The target is L-dopachrome isomerase from Mytilus: MCEQNYIEGGSKGQRFCPTLCIHMSFRSSHLCFVYSMPKIIIHTNIKNEDIPDDFEEKVAQKVSDVVGYPIEIIYVSVTPGDRMIHNGSRDPMAFVDIDTALKFNEEVNPGYTVKFQEFFTKALNIPLSRLVLHYHDAKVSDYGVYRRAPEYKHEQYFSQ

The starting binder is an antibody Fv: VH: QVQLVQSGAEVKKPGASVKVSCKASGYDFTEYYIHWVRQAPGQGLEWMGWIFPLFGITNYAQKVQGRVTMTADTSTSTAYMDLRSLRSDDTAVYYCARLEPPTRILVWGQGTTVTVSS VL: DIVMTQTPLSLSVTPGQPASISCKSSQSIEYIDGDIYLYWYLQKPGQPPQLLIYEVSNRFSGVPDRFSGSGSGTDFTLKISRVEAEDVGIYYCMQYWENLYTFGQGTKVEIK

Predicted starting complex, target first:
């Protein structure tokens, strides 16, 4: 994880990239943050008007409950109305990509699959055979996200 | 191995504050909740709240809302629980723990005895 | 917060006999997709709690098959088919619902 850079008195005009941010993040006014970003990307040929209004919120809550993240840090994106085909059919289907750091592996993923299959097939009214779940075990260093460091004492730096 | 090691026992007077520390090792401290659970003498377990260290996001039990602050120092992999306006019924053993529902990983700190007496 | 109520609070059992502990939640903890995050723990004297049953009915690794859990909605039960001396301690149910956790009051199990 790249540590949170801090303070307006840090190295001005320098950019801290992931490899340089690991232990220097608290000393710069321009910070490069690398940390877990639980992100769910859903592509479906289901029309936008046929997706429940609260679907994204329900997805975020389900990922929070199943994988163990505060709902506040979960990103959900739904792309409806895609052109999709499987086994010669354009019937309703979905791809669900779930990106996290450090929480996916071959021991735990089958348990997640059972829960997410039950959730998404019911929520989208599609059969199991037309749902694909893809778990991405991302390195923390693969993401750049602006966030206030939890341990930083001078909150004024982040305008909180 | 995953370990949680807590600070030592505390004796406090009513109205004071206490801050208990919990140092984690053997895993990525920032990506997992740290829970705080207390147990009064002869009583059951009472969940107090959790912190998600990466962003300092917290959630507190209703009974302690307003009196507790949970923090985390990611540079030292240490979580803290600060309980203010202590009362005699806050006398308990305070545990930090990982209680991850989906993973079923159960790790408890050794406990910190806090005694509140006049 | 959801309140978890255990009964009985104390139980004396002759070795080899069954025991049953009830846990009731103040509201349903069953999600629409059927998930229930209800756990049973045993705290032996001088030890931190240990997990017995997760998600209502699943035995944790290494837990003897004399322990079983059941229930739905608001009503949950832990059964011990034949109580042994090593089963002495305080049993807790615990629930998780939308980022909040609650323990029952505990059931002390003793051998007669």
């Amino acid at each position: 994880m790249c540590e949170q850079n801090y303070i307006e008195g840090g190295s001005k005009g320098q950019r801290f990239c992931p490899t340089l941010c690991i232990h220097m993040s608290f000393r710069s006014s321009h910070l490069c943050f690398v940390y877990s970003m639980p992100k769910i990307i859903i592509h479906t040929n289901i029309k936008n008007e046929d997706i429940p209004d609260d679907f994204e919120e329900k997805v975020a809550q389900k990922v929070s409950d199943v994988v163990g993240y505060p709902i506040e840090i979960i990103y959900v994106s739904v792309t409806p109305g895609d052109r999709m085909i499987h086994n010669g059919s354009r019937d309703p289907m979905a791809f669900v990509d779930i990106d996290t750091a450090l929480k996916f592996n071959e021991e735990v993923n089958p348990g997640y699959t059972v829960k997410f299959q039950e959730f998404f097939t019911k929520a989208l009214n599609i059969p199991l055979s037309r749902l694909v779940l893809h778990y991405h075990d991302a390195k923390v260093s693969d993401y750049g996200v602006y966030r206030r460091a939890p341990e930083y004492k001078h909150e004024q730096y982040f305008s909180q | 191995q995953v370990q949680l090691v807590q600070s030592g026992a505390e004796v406090k007077k009513p109205g004071a504050s206490v801050k208990v520390s919990c140092k984690a090792s053997g895993y990525d401290f920032t990506e997992y909740y740290i829970h705080w659970v207390r147990q009064a003498p002869g009583q059951g377990l009472e969940w107090m709240g959790w912190i998600f260290p990466l962003f300092g996001i917290t959630n507190y039990a209703q009974k302690v809302q307003g009196r507790v602050t949970m923090t985390a120092d990611t540079s030292t992999s240490t979580a803290y629980m600060d309980l203010r306006s202590l009362r005699s019924d806050d006398t308990a053993v305070y545990y930090c723990a990982r209680l991850e529902p989906p993973t079923r990983i159960l790790v408890w700190g050794q406990g910190t005895t806090v005694t509140v007496s006049s | 917060d959801i309140v978890m109520t255990q009964t009985p609070l104390s139980l004396s059992v002759t070795p080899g006999q069954p025991a049953s502990i009830s846990c009731k939640s103040s509201q349903s903890i069953e999600y629409i997709d059927g998930d229930i995050y209800l756990y049973w723990y045993l705290q032996k004297p001088g030890q931190p709690p240990q997990l017995l049953i997760y998600e209502v009915s699943n035995r944790f690794s290494g837990v003897p098959d004399r322990f079983s859990g059941s229930g739905s909605g608001t009503d949950f039960t832990l059964k011990i088919s034949r109580v042994e001396a090593e089963d002495v301690g305080i049993y807790y149910c615990m629930q998780y619902w939308e980022n909040l956790y609650t323990f029952g009051q505990g059931t002390k199990v003793e051998i007669k």

The site centers on two helical stretches of the target, K58 to V67 and K115 to A123, and the loop from G68 to I73. The antibody's heavy chain (HC) starts with aromatic side chains against this loop, while its light chain (LC) meets target K62, D65 and K115.

Binder residues carry the prefix HC or LC, and numbering is sequential along each chain. All complexes are modeled, and all binding outcomes are predicted from them rather than measured. Each design is made from, and compared with, the best design so far, and its replacements carry forward only if it scores higher.

## Design 1

What does LC N99L do?

Prediction: It is strongly disfavored by the calculation. LC N99 hydrogen-bonds to target S64, which a leucine side chain cannot do. Losing that bond may matter, but the variant cannot be placed reliably on the target.

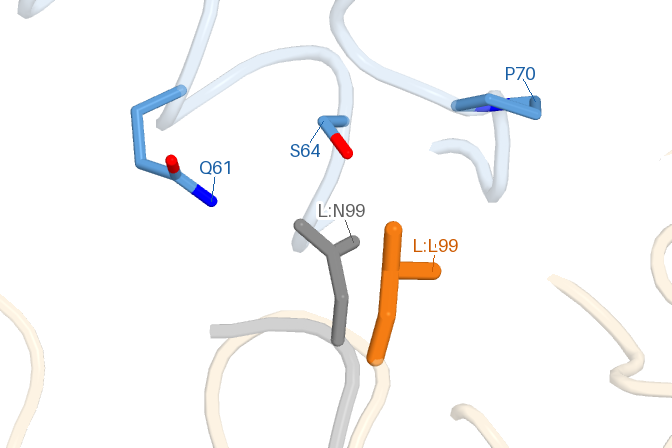
LC N99L is laid onto the earlier pose near target Q61, S64 and P70, with the old side chain gray, the new one orange and target residues blue. Throughout, dashed lines are the polar contacts of just the one model drawn; the description keeps to bonds found in a majority of the models.

## Design 2

How does HC Y33I fare?

Prediction: It scores below the starting design. HC Y33 lies against target G68, Y69 and P70 and hydrogen-bonds to the Y69 backbone. Isoleucine lacks both ring and hydroxyl, a plausible cause, although its own contacts are uncertain.

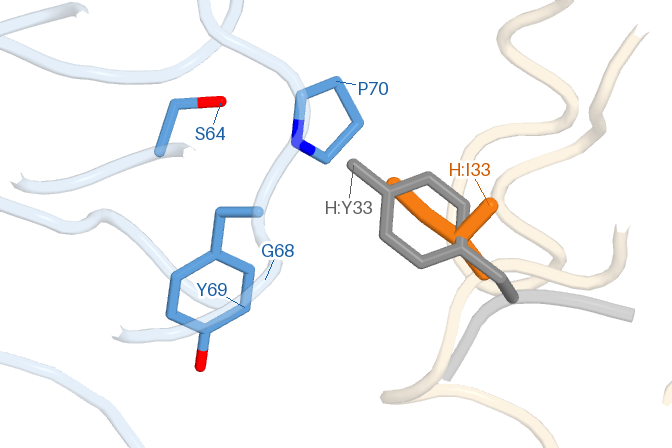
HC Y33I is shown with target G68, Y69 and P70.

## Design 3

What follows from HC Y32F, G56D and P102F together?

Prediction: The combination is favored and becomes the best design so far. HC P102 only grazes the target, whereas phenylalanine rests against target V66, G111, Y112 and K115. HC F32 gives up the tyrosine's contacts with target L102 and K103, and HC D56 finds no lasting partner. The binder also moves, bringing HC R104 into a hydrogen bond with the target D65 backbone. No single replacement can take the credit.

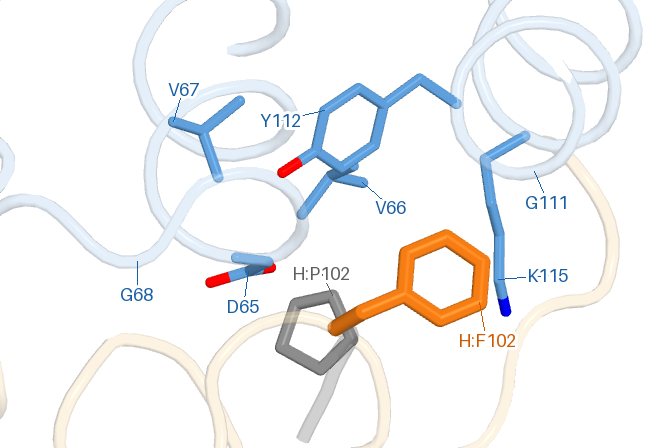
HC P102F is shown with target V66, G111, Y112 and K115.

## Design 4

How do HC L99G and LC I32F compare?

Prediction: The pair is expected to boost binding greatly, and both carry forward. LC I32 touches target F119, while the larger phenylalanine also reaches K58, K122 and A123. A ring plausibly suits this patch of nonpolar groups and lysine stems. HC position 99 has no lasting contact before or after, but glycine may let its loop settle differently as the binder repositions. Either replacement could contribute.

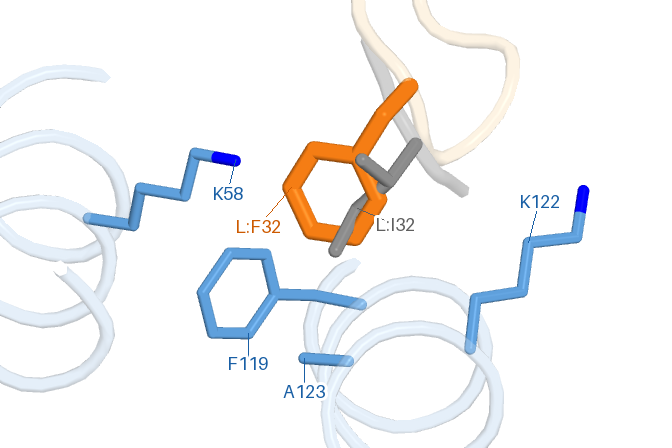
LC I32F is shown with target K58, F119, K122 and A123.

## Design 5

What about HC I57Y with LC F32Q and D33Y?

Prediction: This design is inferior by the score. HC Y57 keeps target P70 and E72 and adds hydrogen bonds to R147 and Y157. However, LC Q32 leaves the patch around target F119, and LC Y33, though lying on that patch, forfeits the salt bridge to target K62. These losses seem to outweigh the gains.

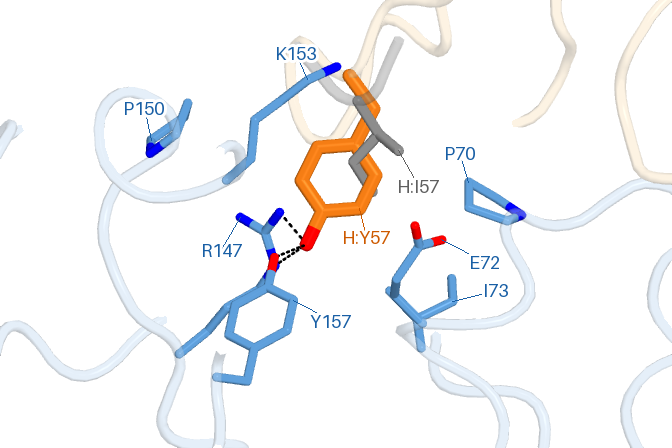
HC I57Y is shown with target P70, E72, R147 and Y157.

## Design 6

Where do HC F102P, LC F32I and LC D35E lead?

Prediction: The score is about level, so none is kept. HC P102 retains only target K115 from the ring's contacts, but neighboring HC P101 settles onto target V67 and G68. LC I32 loses target K58 and K122, while LC E35 preserves the salt bridges to K62 and K115. Opposing effects may cancel.

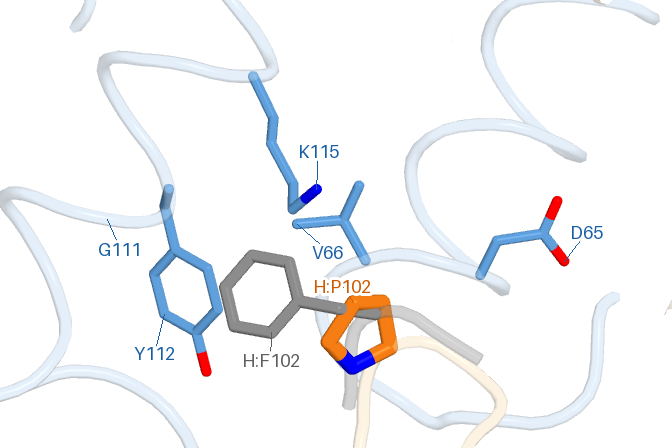
HC F102P is shown with target D65, V66, Y112 and K115.

## Design 7

What is the effect of HC W50I and F55W?

Prediction: They score far below the best design so far. HC position 50 loses only a glancing contact with target P70, and HC W55 meets target I73 and R147 as phenylalanine does, so local contacts explain little. The altered bulk may act indirectly, since the binder moves and HC Y33 and T103 lose hydrogen bonds to the target backbone.

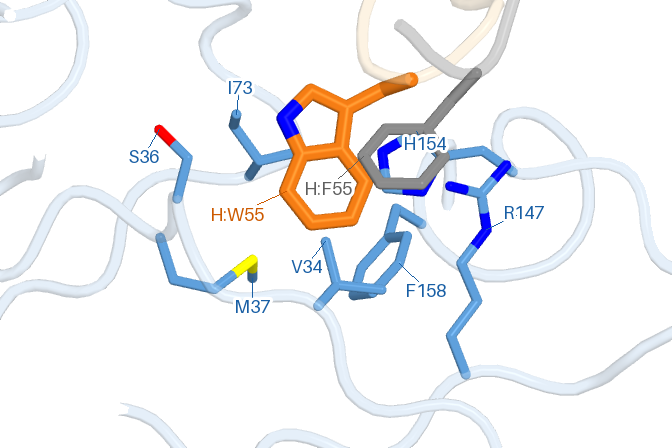
HC F55W is shown with target I73 and R147.

## Design 8

How does the calculation treat LC D35W and Y96R?

Prediction: It disfavors them. LC W35 still touches target K115 but cannot form the salt bridges to K62 and K115. LC R96 trades hydrogen bonds with target Q61 and D65 for a salt bridge to D65. The new charge pair apparently does not repay what is lost.

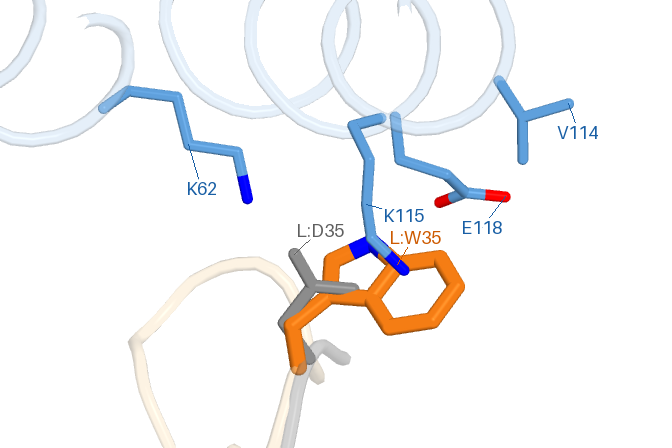
LC D35W is shown with target K62, K115 and E118.

## Design 9

What happens with HC I57L, LC D35L and LC Y96F?

Prediction: They are predicted to diminish binding. HC L57 keeps target P70 but loses E72. LC L35 and F96 stay against target K115 and D65, respectively, without the earlier salt bridges and hydrogen bonds. This suggests that nonpolar contact alone serves this charged surface poorly.

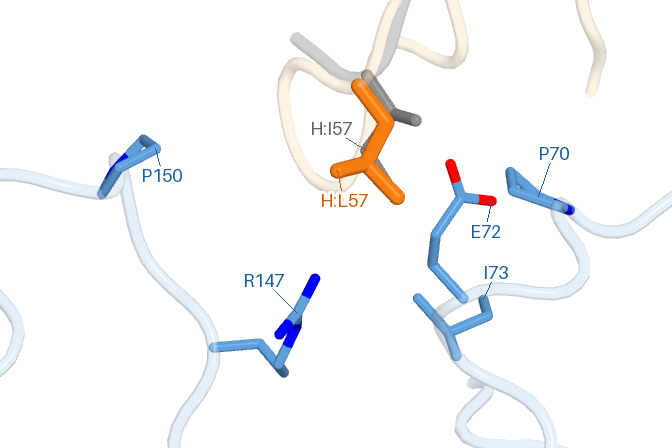
HC I57L is shown with target P70 and E72.

## Design 10

What does HC F102P do alone?

Prediction: It is superior by the score and gives the new best design so far. Proline keeps target K115 but surrenders the ring's other contacts and the backbone hydrogen bonds to target D65 and V66. As the binder adjusts, HC P101 gains target V67 and G68. A stiffer loop may fit better here despite the lost contacts. The result also implies that the LC replacements in Design 6 together offset this benefit.

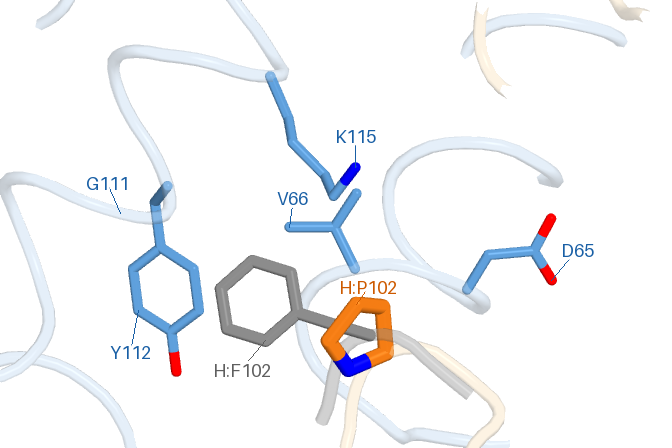
HC F102P is shown with target D65, V66, G111, Y112 and K115.

## Design 11

How do HC P102K and LC Y96N fare?

Prediction: The calculation strongly disfavors the pair. Replacing HC P102 with lysine puts a positive charge beside target K115, where repulsion is likely. The short LC N96 hardly reaches target D65 and loses the tyrosine's hydrogen bonds to Q61 and D65.

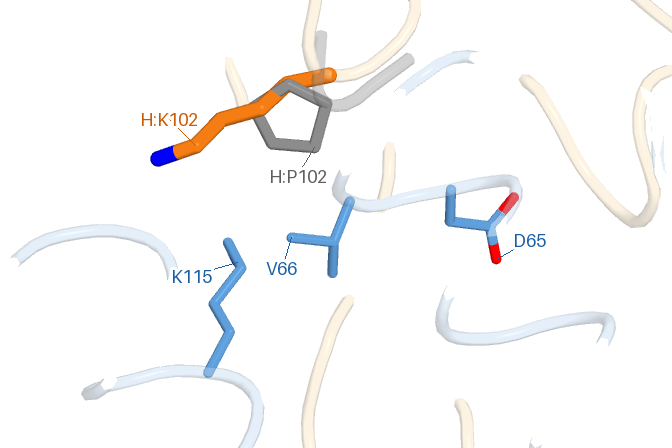
HC P102K is shown with target D65, V66 and K115.

## Design 12

What comes of HC D28N, HC F55W and LC N99W?

Prediction: They score below the best design so far. HC position 28 goes from no lasting contact to brushing target L102, and HC W55 exchanges target Y35 for V34 while keeping I73. LC W99 contacts target Q61, I71 and H154 and hydrogen-bonds to S64, but LC positions 96 and 99 both lose their hydrogen bonds to Q61. The bulky rings may push the binder into a poorer fit.

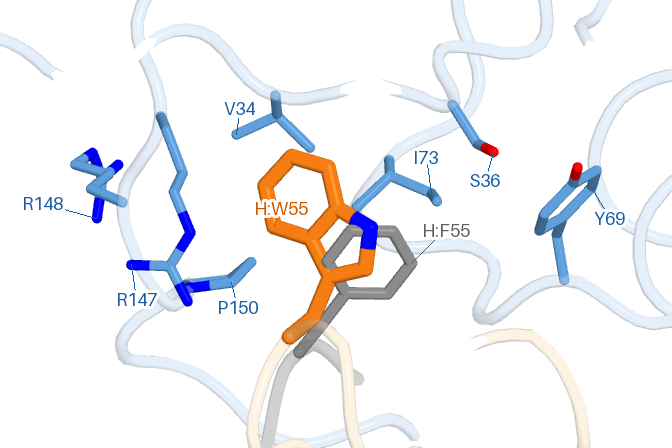
HC F55W is shown with target V34, I73 and R147.

## Design 13

What about HC F55D, P101L and T103V?

Prediction: This set is far inferior by the score. Beforehand, HC F55 touches target Y35 and I73, HC P101 touches V67 and G68, and HC T103 touches D65. No dependable complex emerges afterward, so a charge on a nonpolar patch and a loosened loop are only possible explanations.

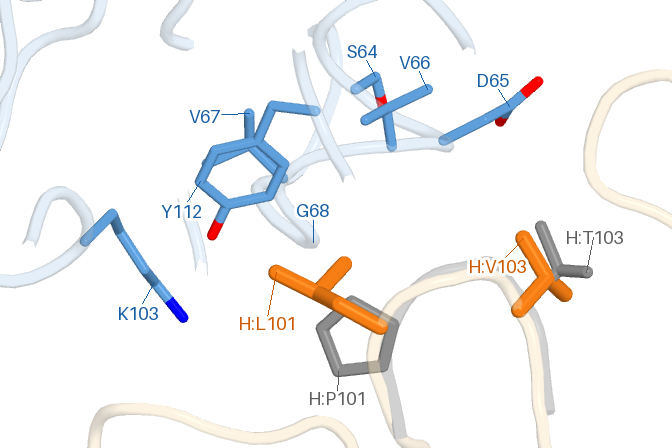
HC P101L and T103V are laid onto the earlier pose near target D65, V67 and G68.

## Design 14

How do HC I57W and LC D35Y compare?

Prediction: They are expected to diminish binding sharply. Tryptophan may crowd target P70 and E72, where HC I57 sits, and tyrosine removes the charge that pairs LC D35 with target K62 and K115. The new arrangement is too uncertain to confirm either idea.

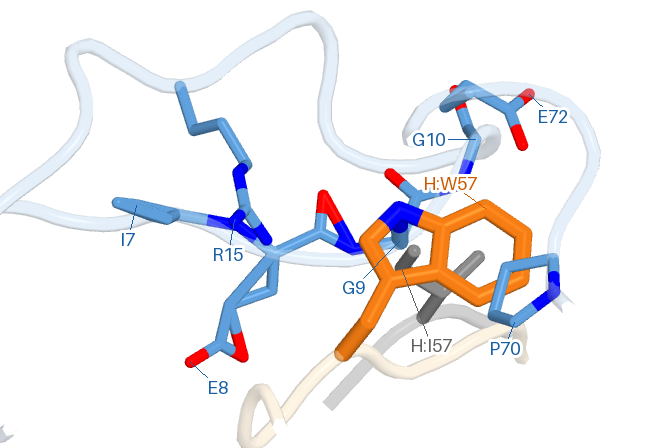
HC I57W is shown with target R15, P70 and E72.

## Design 15

What follows from HC F52Y, HC P101E and LC F32Q?

Prediction: The design scores far below the best design so far. The original residues cover target Y69 and P70, V67 and G68, and the F119 patch, respectively. Each replacement adds polarity at a largely nonpolar contact, which may be the cost, though the model finds no trustworthy placement.

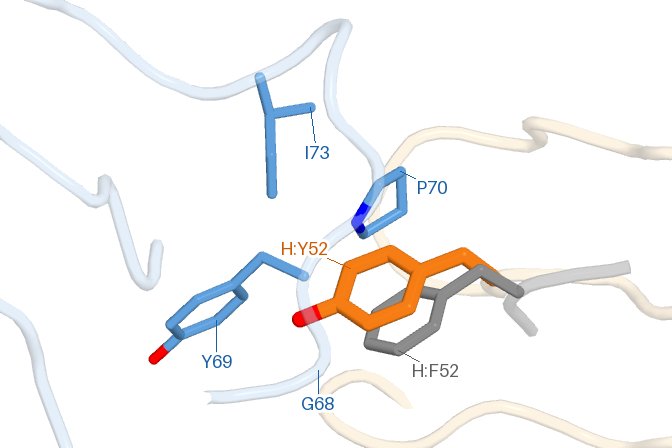
HC F52Y is shown with target Y69, P70 and I73.

## Design 16

What do HC T30Y and T103K do?

Prediction: They are heavily disfavored. HC position 30 has no persistent contact either way. HC K103 stays against target D65 and adds a salt bridge, while the binder moves and LC N99 loses its hydrogen bond to target Q61. The contacts do not account for so large a drop.

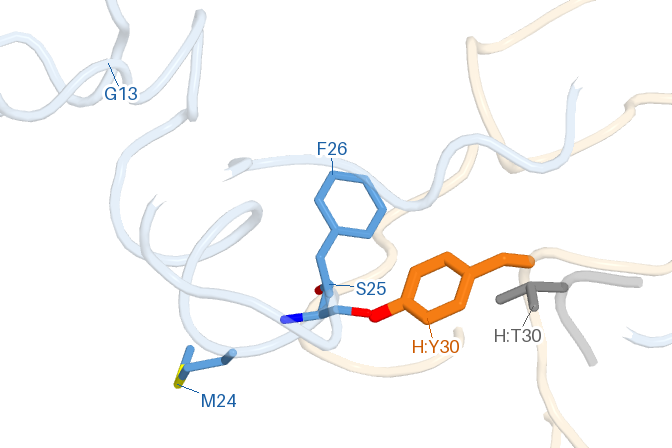
HC T30Y is shown with target G13, M24, S25 and F26.

## What the predictions favor

The best overall is Design 10: VH: QVQLVQSGAEVKKPGASVKVSCKASGYDFTEFYIHWVRQAPGQGLEWMGWIFPLFDITNYAQKVQGRVTMTADTSTSTAYMDLRSLRSDDTAVYYCARGEPPTRILVWGQGTTVTVSS VL: DIVMTQTPLSLSVTPGQPASISCKSSQSIEYFDGDIYLYWYLQKPGQPPQLLIYEVSNRFSGVPDRFSGSGSGTDFTLKISRVEAEDVGIYYCMQYWENLYTFGQGTKVEIK

It carries HC Y32F, G56D and L99G with LC I32F, scores far above the start and has a confidently modeled interface.

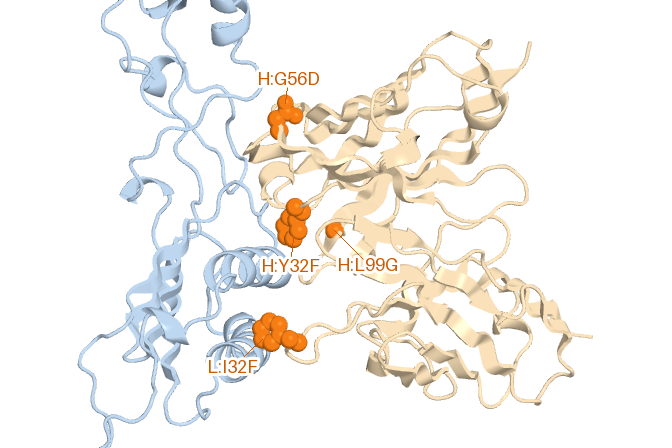
The final complex shows the target in pale blue and the binder in pale orange, with side chains that differ from the start as orange spheres.

Against the target's helices, the predictions favor an aromatic LC F32 on the F119 patch and acidic residues at LC 33, 35 and 55 facing target K62 and K115. They also favor the hydrogen-bonding LC Y96 and N99 near target Q61 and D65.

Around the target's P70 loop and Y35, they favor HC Y33, with its bond to the target backbone, beside nonpolar HC F52, L54, F55 and I57. Compact HC P101, P102 and T103 complete the interface, and proline is preferred to phenylalanine at HC 102 in this setting.

The predictions argue against HC Y33I and LC N99L individually. Evidence from combined replacements also argues against removing the LC acids, placing a positive charge beside target K115, adding polarity at nonpolar contacts and using tryptophan at HC 55 or 57. Extra contacts alone do not ensure better predicted binding.